# Ranking antibody variants against a DUF695 protein

The target is a DUF695 domain-containing protein from Pseudomonadota.

Target sequence: MTTRAEALGRIVRTWKDEQRILWSYVPELPSQPARDATPWLTILRWEYDGSAHEGMPTAEANQHMLMLEAALGKIERPEFCVEAYRRIGAGIREFYFYIADRDKFLDEFNNCLAEDPRYPITLKFYKDEEWSELRDLISDFKDVT

Starting Fv, numbered sequentially along each chain: VH: QVQLQESGPGLVKPSETLSLTCTVSGFSDDDPSRHWVRQAPGKGLEWLGVITSRRVTFYNTPFTSRLTISVDTSKNQFSLKLSSVTAADTAVYYCARYDIPGTVHWGQGTLVTVSS VL: EIVLTQSPDFQSVTPKEKVTITCRASQSVEDMLHWYQQKPDQSPKLLIKHASTLMSGIPSRFSGSGSGTDFTLTINSLEAEDAATYYCQQVLERPLTFGQGTKLEIK

The two are predicted to dock like this:
């Protein structure tokens, strides 16, 4: 099964101390109208126990993360919810989305997860009309790849 | 809330390495960008560089060969080393923290004098 | 590298008057521009983020406007405590850069 990380187009590896972090990201900013339609940076964070696998999740935790990813895939669409990048490693799984509207996103997100187990996740929202968080990540990784 | 404090020697000899530490205290649930800025006496602000939340560094062009910025998350600290200093490096050095919401937190600044 | 040019370099101002400080960028910085106030022997204080957003705790007599290359900081009724040096900073791309500063003094 191809992960959504591979669907984003570019993968970079970094290290925090001796633990790998894998990043997958969209390598270009979208057009200004597309950015204007999705002005809210949304960070979904999952903290997991990576101690047994050099900072990576167990197979069981990874299966639960794939269930969450499937639910997120039902919400993702242009001008509503667009994934910019994701990371995994050092005990943290994160997804970075740009969304149109926080209340509508939360409604769809909660509905998609209504039958799922409780995941150990948190959400944060920041206004980022220019998509500066993705711009900064692309700039950070320009010379790495 | 979030507070930053620079520490290090106030006097450094020419050709040696200037070394400063910024200690961060207070609440933080972000992984911020960590910056260094300096200000020569009577002069304007000069951005030196950053170590980003992704542990990537960028240094302002004049400093690319002399500047190192690093982070120690276990101590809530980040550091600056500037090698081969001259009198032109005499300045007040500030650490600064840029948060995703657009807030910028500054340390108090510490004067470093380069003199034989 | 994006160069920021402030005008004027220095201004002596009578209390209660309106003060306007400009910052011009060598290329568009969109709205990614900050304004700082720095008093003697103090660190810079963020007044305005992203061209026009007034920071919490900053008096409403301060305002910012502009986008692209031309930006303005306005103090609508100058108070004695506003005597300071003011800097703009672009935060669009690295290296981050500051304007050269505008020093305000009270007559």
């Amino acid at each position: 099964m191809t992960t959504r990380a591979e669907a984003l187009g570019r993968i970079v590896r970094t290290w925090k101390d001796e633990q790998r972090i894998l990043w997958s990201y969209v390598p270009e900013l979208p057009s200004q109208p597309a950015r204007d339609a999705t002005p809210w940076l949304t960070i979904l964070r999952w903290e997991y126990d990576g101690s047994a696998h050099e900072g990576m999740p167990t197979a069981e935790a990874n299966q639960h993360m794939l269930m969450l990813e499937a639910a997120l895939g039902k919400i993702e669409r242009p001008e509503f919810c667009v994934e910019a990048y994701r990371r995994i490693g050092a005990g943290i799984r994160e997804f970075y989305f740009y969304i149109a509207d926080r209340d509508k996103f939360l409604d769809e997100f909660n509905n998609c997860l209504a039958e799922d187990p409780r995941y150990p996740i948190t959400l944060k929202f920041y206004k980022d009309e220019e998509w500066s968080e993705l711009r900064d990540l692309i700039s950070d990784f320009k010379d790495v790849t | 809330q979030v507070q930053l404090q620079e520490s290090g020697p106030g006097l450094v000899k020419p050709s040696e390495t200037l070394s400063l530490t910024c200690t961060v205290s207070g609440f933080s649930d972000d992984d911020p960008s960590r910056h260094w800025v300096r200000q020569a006496p009577g002069k304007g602000l000069e951005w030196l560089g950053v170590i980003t939340s992704r542990r990537v560094t960028f240094y302002n062009t004049p400093f690319t060969s002399r500047l190192t910025i690093s982070v120690d998350t276990s101590k809530n600290q980040f550091s600056l080393k500037l090698s081969s200093v001259t009198a032109a490096d005499t300045a007040v050095y500030y650490c600064a923290r840029y948060d995703i919401p657009g807030t910028v937190h500054w340390g108090q600044g510490t004067l470093v004098t380069v003199s034989s | 590298e994006i160069v920021l040019t402030q005008s004027p370099d220095f201004q002596s101002v009578t209390p209660k008057e309106k003060v306007t400080i400009t910052c011009r960028a060598s290329q568009s910085v969109e709205d990614m521009l900050h304004w700082y106030q720095q008093k003697p022997d103090q660190s810079p204080k963020l007044l305005i983020k992203h061209a026009s957003t007034l920071m919490s705790g900053i008096p409403s007599r301060f305002s910012g406007s502009g986008s692209g290359t031309d930006f303005t900081l306005t103090i609508n009724s100058l108070e004695a405590e506003d005597a300071a040096t003011y800097y703009c900073q672009q935060v669009l791309e690295r290296p981050l850069t500051f304007g050269q500063g505008t020093k305000l003094e009270i007559k």

Every structure and binding outcome here comes from prediction, and nothing has been measured.

## Round 1: heavy-chain D29→S

Heavy-chain D29→S, in CDR-H1, leaves predicted affinity about where it was. The aspartate forms a salt bridge with target K124, on a strand, while serine only grazes that lysine. This bridge seems to contribute little, perhaps because water competes for both charges. The starting design remains the current lead.

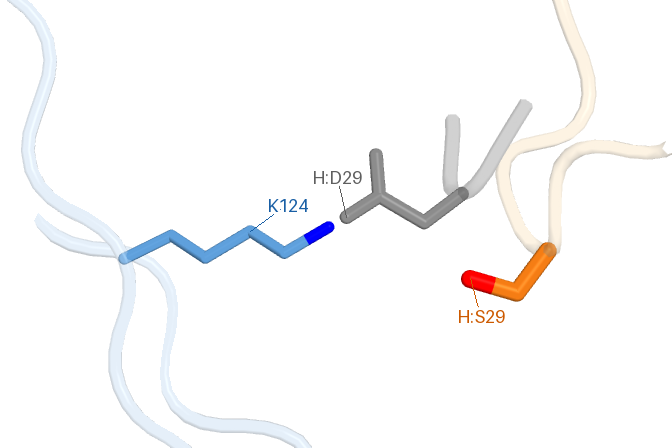
Heavy-chain D29→S beside target K124, with the old side chain in gray, the new one in orange and the target in blue. These views use one predicted model apiece and draw its polar contacts as dashes; the discussion ignores those that don't recur across predictions.

## Round 2: heavy-chain D30→E and T52→P

With heavy-chain D30→E in CDR-H1 and T52→P in CDR-H2, the design ranks far worse. D30 has no consistent partner, but T52 rests against target D140 and hydrogen-bonds to it. The variant cannot be placed reliably on the target. Proline removes the hydroxyl and restricts the backbone, a plausible cause, although the two changes are not tested separately. Neither is kept.

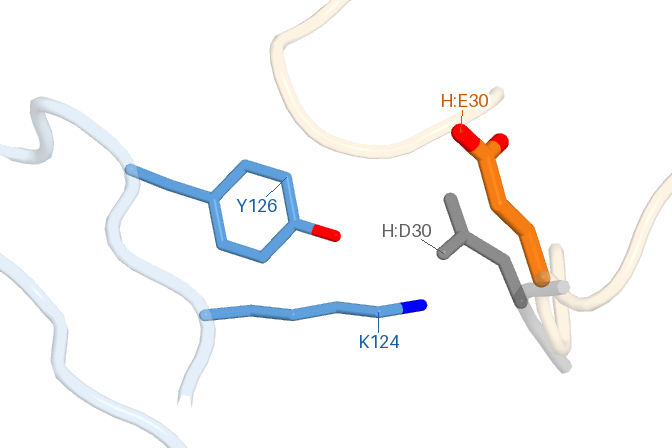
Heavy-chain D30→E near target K124 and Y126, with the variant overlaid on the earlier pose.

## Round 3: heavy-chain R54→S and I100→P

Heavy-chain R54→S in CDR-H2 and I100→P in CDR-H3 are together expected to hurt badly. In the current lead, R54 lies against target W23, L137 and F141, hydrogen-bonds to Y85, and forms salt bridges with E133 and D140. Heavy-chain I100 touches target Y126.

No dependable pose emerges for the variant. Serine probably cannot span the space arginine occupies, and proline may distort CDR-H3, so either could be responsible. Both are dropped.

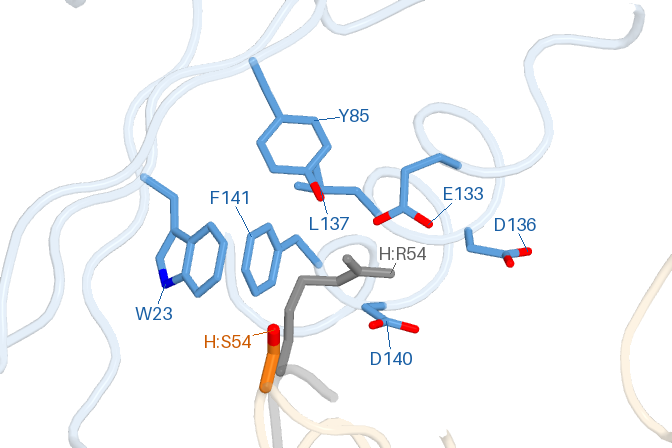
Heavy-chain R54→S superposed on the earlier pose, among target W23, Y85, E133, L137, D140 and F141.

## Round 4: heavy-chain G102→H

Heavy-chain G102→H, in CDR-H3, makes the modelled interaction much stronger. Glycine has no lasting contact here, whereas histidine sits against target S132 and hydrogen-bonds to D136, about one helical turn along.

Other contacts appear too: heavy-chain I100 meets target E133, heavy-chain P101 meets target D128, and light-chain M32 meets target E130. The likely explanation is that histidine gives the target's carboxylate a partner while steadying a loop that glycine leaves flexible. This variant becomes the current lead.

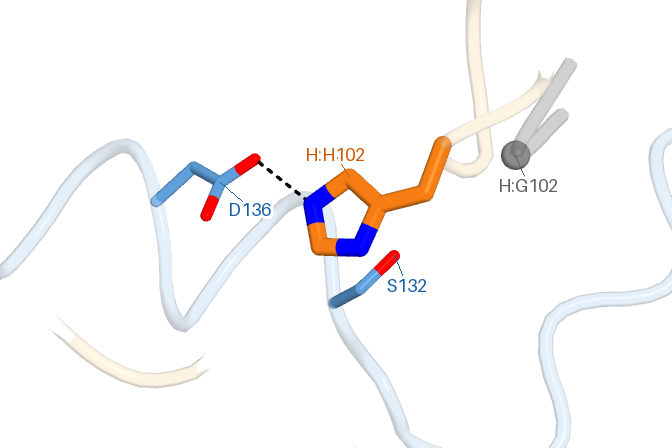
Heavy-chain G102→H with target S132 and D136, the old binder overlaid on the new pose.

## Round 5: heavy-chain I100→W

After heavy-chain I100→W, predicted affinity falls sharply. The CDR-H3 isoleucine fits against target Y126 and E133, between a strand and a helix. The tryptophan variant has no trustworthy placement, so its contacts are unknown, but the large, rigid ring may simply not fit there. The current lead keeps I100.

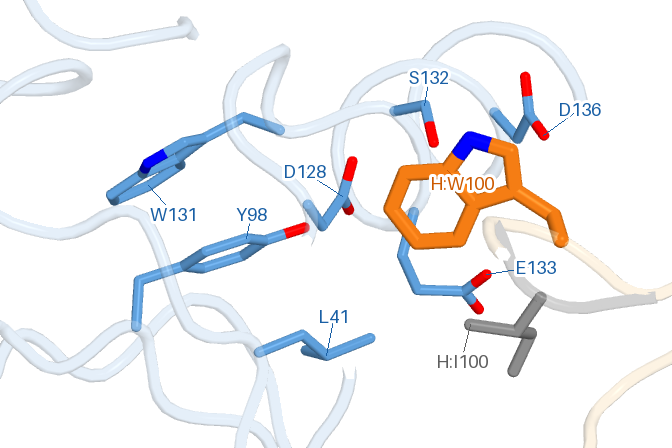
Heavy-chain I100→W laid onto the earlier pose, near target L41, Y98, D128, W131 and E133.

## Round 6: heavy-chain V56→L and F58→M

The CDR-H2 pair of heavy-chain V56→L and F58→M is disfavored by the calculation. Both positions touch target D140 before and after, and leucine also reaches target F141 and V144. However, the hydrogen bonds from heavy-chain T52 to target D140 and from light-chain R94 to target S139 disappear. The added nonpolar contact apparently fails to pay for the disturbed polar ones, and the pair is set aside.

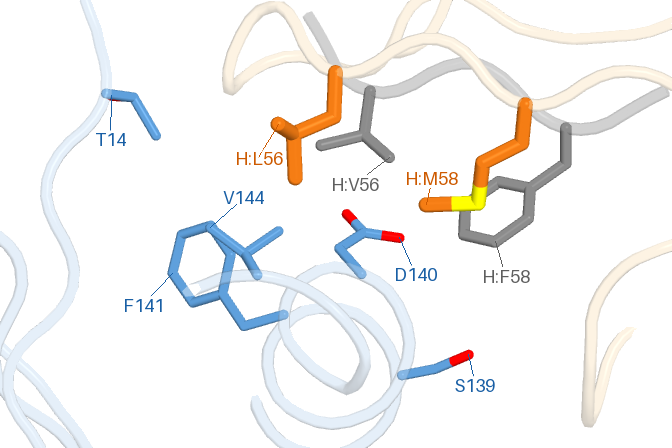
Heavy-chain V56→L and F58→M with target T14, S139, D140, F141 and V144.

## Round 7: heavy-chain R54→N

Heavy-chain R54→N ranks far below the current lead. Asparagine still touches target W23 and F141 and hydrogen-bonds to D140, but it loses L137, Y85 and the salt bridges to E133 and D140. Heavy-chain T52 and light-chain R94 also lose their hydrogen bonds to target D140 and S139, although R94 gains a salt bridge with target D136. Asparagine looks too small to fill this partly aromatic, partly acidic site, so R54 stays.

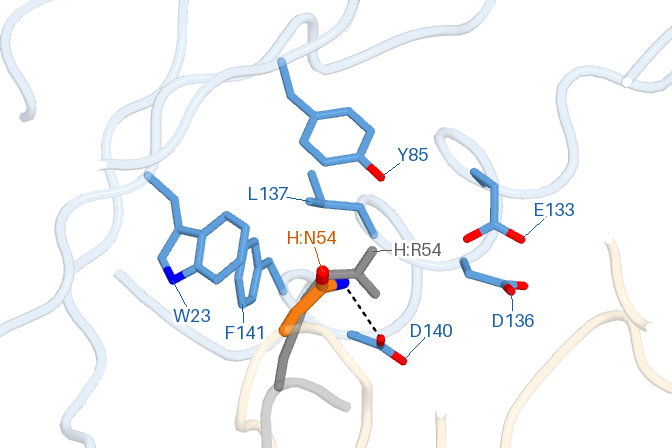
Heavy-chain R54→N among target W23, Y85, E133, L137, D140 and F141.

## Round 8: heavy-chain V56→E and light-chain D31→Y

Combining heavy-chain V56→E with light-chain D31→Y, in CDR-L1, makes the modelled interaction much weaker. Heavy-chain position 56 trades its contact with target D140 for T14 and F141. The light-chain tyrosine stays against target E130 without the aspartate's repelling charge.

Elsewhere, heavy-chain D29 loses its salt bridge to target K124, and the hydrogen bonds from heavy-chain T52 and light-chain R94 vanish again. A new carboxylate near target D140 is a reasonable suspect, but this pairing cannot establish that. Neither change goes forward.

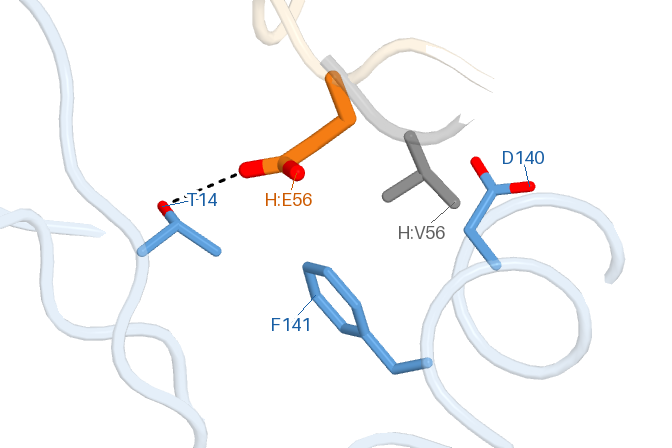
Heavy-chain V56→E beside target T14, D140 and F141.

## Round 9: heavy-chain R54→G

Heavy-chain R54→G is strongly disfavored by the calculation. Glycine removes the whole side chain that lies across target W23, L137 and F141 and reaches the nearby acids, and the prediction no longer settles on a credible pose. Together with the asparagine result, this suggests that the position is an anchor. The current lead is unchanged.

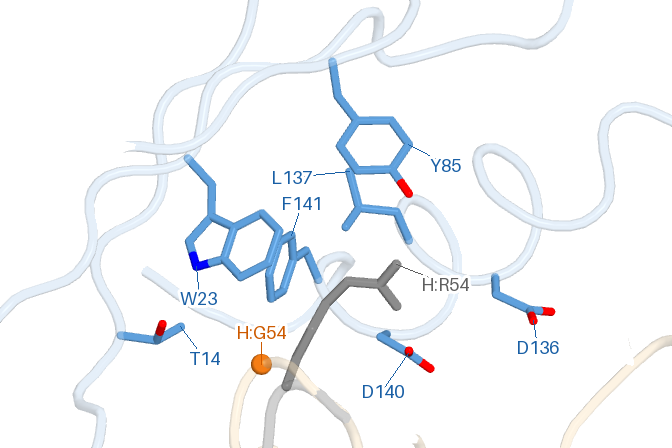
Heavy-chain R54→G with target T14, W23, Y85, L137, D140 and F141.

## Round 10: light-chain L92→F

Light-chain L92→F, in CDR-L3, ranks about level with the current lead. Either side chain leans on target R135, in the helix, while the variant loses the contact between heavy-chain P101 and target D128. The ring seems to offer no net advantage over leucine, and L92 is retained.

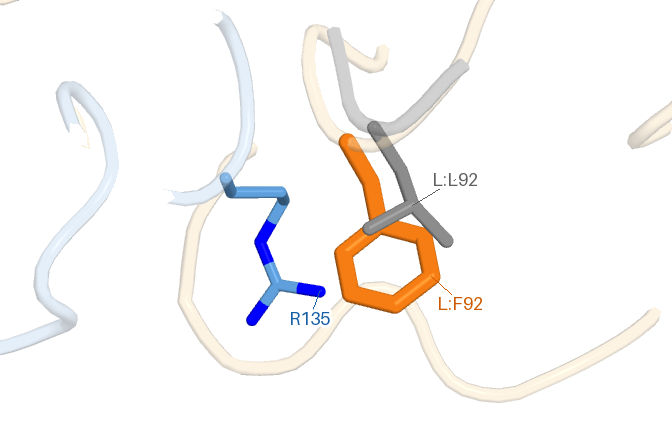
Light-chain L92→F next to target R135.

## Round 11: heavy-chain F58→H and I100→Y

Heavy-chain F58→H plus I100→Y brings a steep fall in predicted affinity. F58 normally lies against target D140, and I100 against target Y126 and E133. The variant's placement is too uncertain to read new contacts from. Trouble with tyrosine would echo the tryptophan result at position 100, but the histidine may contribute as well. Both changes are discarded.

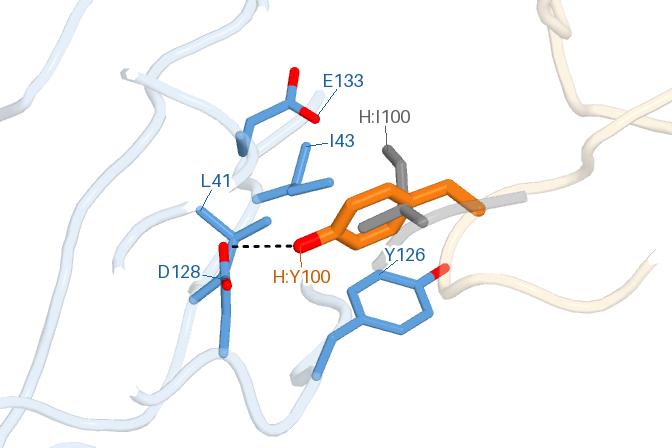
Heavy-chain I100→Y among target L41, I43, Y126, D128 and E133.

## Round 12: heavy-chain S33→N and S53→R

Heavy-chain S33→N in CDR-H1 and S53→R in CDR-H2 are together expected to help. Neither serine has a stable contact with the target. The new arginine forms a salt bridge with target E133, while the asparagine just brushes target D136. Positive charge beside this acidic helix is the more obvious explanation, although neither change is tested alone. Both enter the current lead.

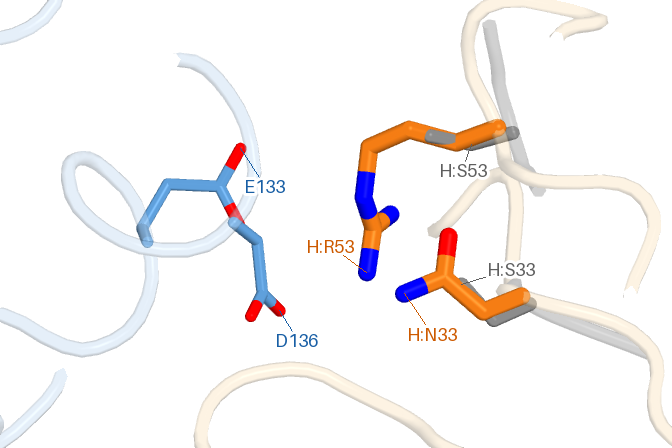
Heavy-chain S53→R and S33→N with target E133 and D136.

## Round 13: light-chain E30→R

Light-chain E30→R, a charge reversal in CDR-L1, has little effect on predicted affinity. Glutamate forms salt bridges with target R35 and R135. Arginine instead pairs with target E130, hydrogen-bonds to Q32 and lies along R135, but brings its charge close to both target arginines.

Heavy-chain contacts also shuffle, with D30, for example, exchanging a hydrogen bond to target Y126 for a salt bridge to K124. Gains and losses plausibly cancel on this mixed-charge surface. The current lead keeps light-chain E30.

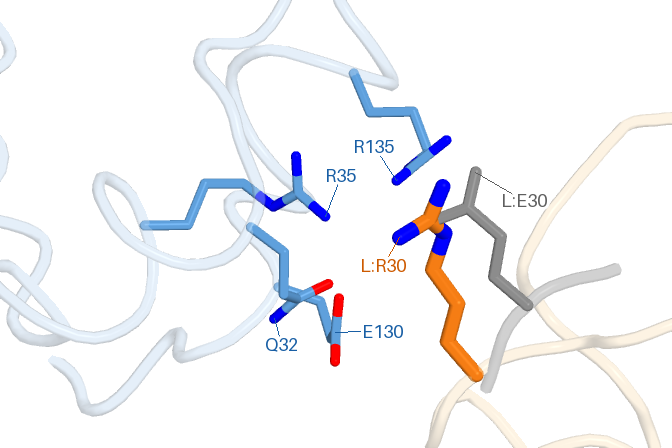
Light-chain E30→R among target Q32, R35, E130 and R135.

## Round 14: heavy-chain F58→L and light-chain R94→K

The variant carrying heavy-chain F58→L and light-chain R94→K, in CDR-L3, ranks much worse. Leucine hardly reaches target D140, where phenylalanine makes steady contact. Lysine preserves the salt bridge to D140 but loses arginine's hydrogen bond and close fit to target S139.

Farther away, light-chain H50 gains a hydrogen bond to target E130, while light-chain D31 and heavy-chain D29 lose packing against target E130 and K124, respectively. Both changes look conservative, so shape and reach appear to matter at this end of the helix. Neither is carried forward.

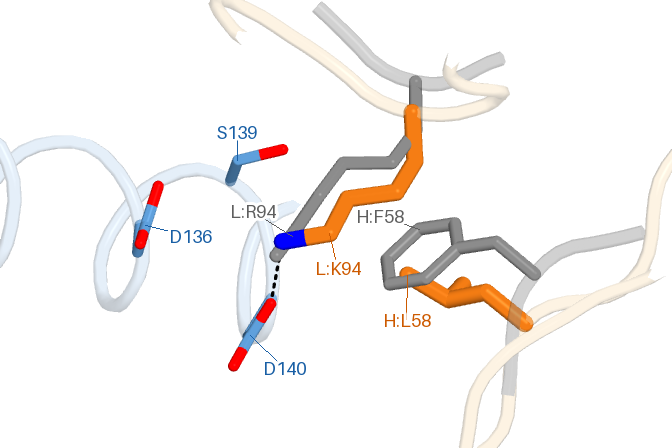
Light-chain R94→K and heavy-chain F58→L beside target D136, S139 and D140.

## Round 15: heavy-chain R54→H and T57→I

With heavy-chain R54→H and T57→I, both in CDR-H2, the modelled interaction is about as strong as before. Histidine keeps the contacts with target W23, L137 and F141, adds D136, and hydrogen-bonds to Y85, E133 and D140. Position 57 has no regular partner in either form.

Heavy-chain R53 gains hydrogen bonds to target Y85 and Y96, while some packing is lost, including that of heavy-chain I100 on target E133. In this background, filling the site at position 54 with a side chain that can hydrogen-bond seems sufficient without its salt bridges. The current lead stays as it is.

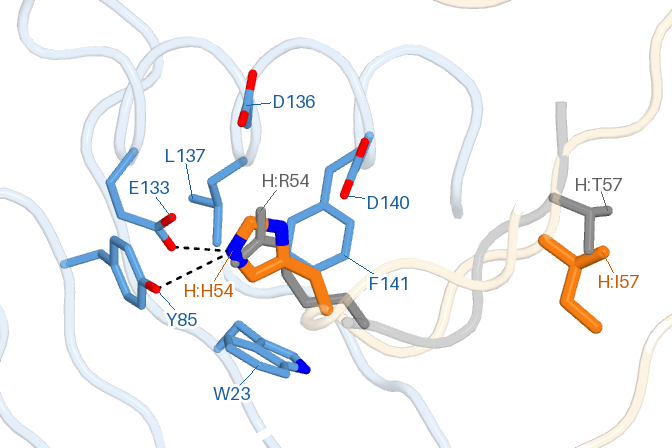
Heavy-chain R54→H and T57→I with target W23, Y85, E133, D136, L137, D140 and F141.

## Round 16: heavy-chain Y98→Q and light-chain D31→R

Heavy-chain Y98→Q in CDR-H3, paired with light-chain D31→R, is favored by the calculation. The tyrosine has no persistent contact, whereas glutamine hydrogen-bonds to target D136. On the light chain, arginine turns a like-charge encounter with target E130, in a loop, into a salt bridge.

These gains appear to outweigh heavy-chain R54 losing its hydrogen bond to target Y85 and its salt bridge to E133. How the benefit divides between the changes is unknown, and both are kept.

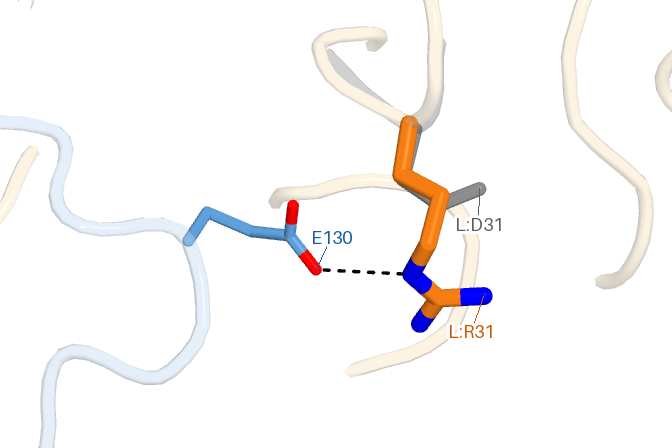
Light-chain D31→R beside target E130.

## The final design

The round 16 variant is the best overall and ranks far above the start. It carries heavy-chain S33→N, S53→R, Y98→Q and G102→H, plus light-chain D31→R, and its interface is predicted with confidence.

Final Fv: VH: QVQLQESGPGLVKPSETLSLTCTVSGFSDDDPNRHWVRQAPGKGLEWLGVITRRRVTFYNTPFTSRLTISVDTSKNQFSLKLSSVTAADTAVYYCARQDIPHTVHWGQGTLVTVSS VL: EIVLTQSPDFQSVTPKEKVTITCRASQSVERMLHWYQQKPDQSPKLLIKHASTLMSGIPSRFSGSGSGTDFTLTINSLEAEDAATYYCQQVLERPLTFGQGTKLEIK

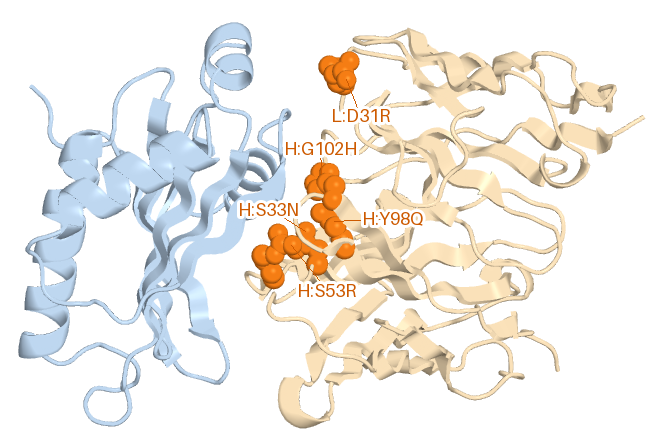
The whole final complex, with the target in pale blue, the binder in pale orange and side chains that differ from the start as orange spheres.

## What this target wants from a binder

The predictions favor hydrogen-bond donors and positive charges along the target's acidic stretch from E130 to D140. The clearest single gain is heavy-chain H102, facing target S132 and D136. Heavy-chain R53 at target E133, heavy-chain Q98 at target D136 and light-chain R31 at target E130 fit the pattern, though each arrives with another change.

Heavy-chain position 54 appears to need a side chain that covers target W23, L137 and F141 while offering hydrogen bonds, as arginine and histidine do. Around target S139 and D140, the favored set is heavy-chain T52, V56 and F58 with light-chain R94: a hydroxyl, a small nonpolar group, an aromatic ring and a guanidinium. That evidence comes from paired changes. Against target Y126, the compact, nonpolar heavy-chain I100 ranks above every variant that replaces it.

The calculations argue against small residues at heavy-chain 54 and tryptophan at heavy-chain 100. Less directly, they disfavor proline at heavy-chain 52 or 100, tyrosine at 100 and an added acid near target D140. Heavy-chain 29 and light-chain 30 and 92 look more forgiving, since the changes tried there leave predicted affinity about the same.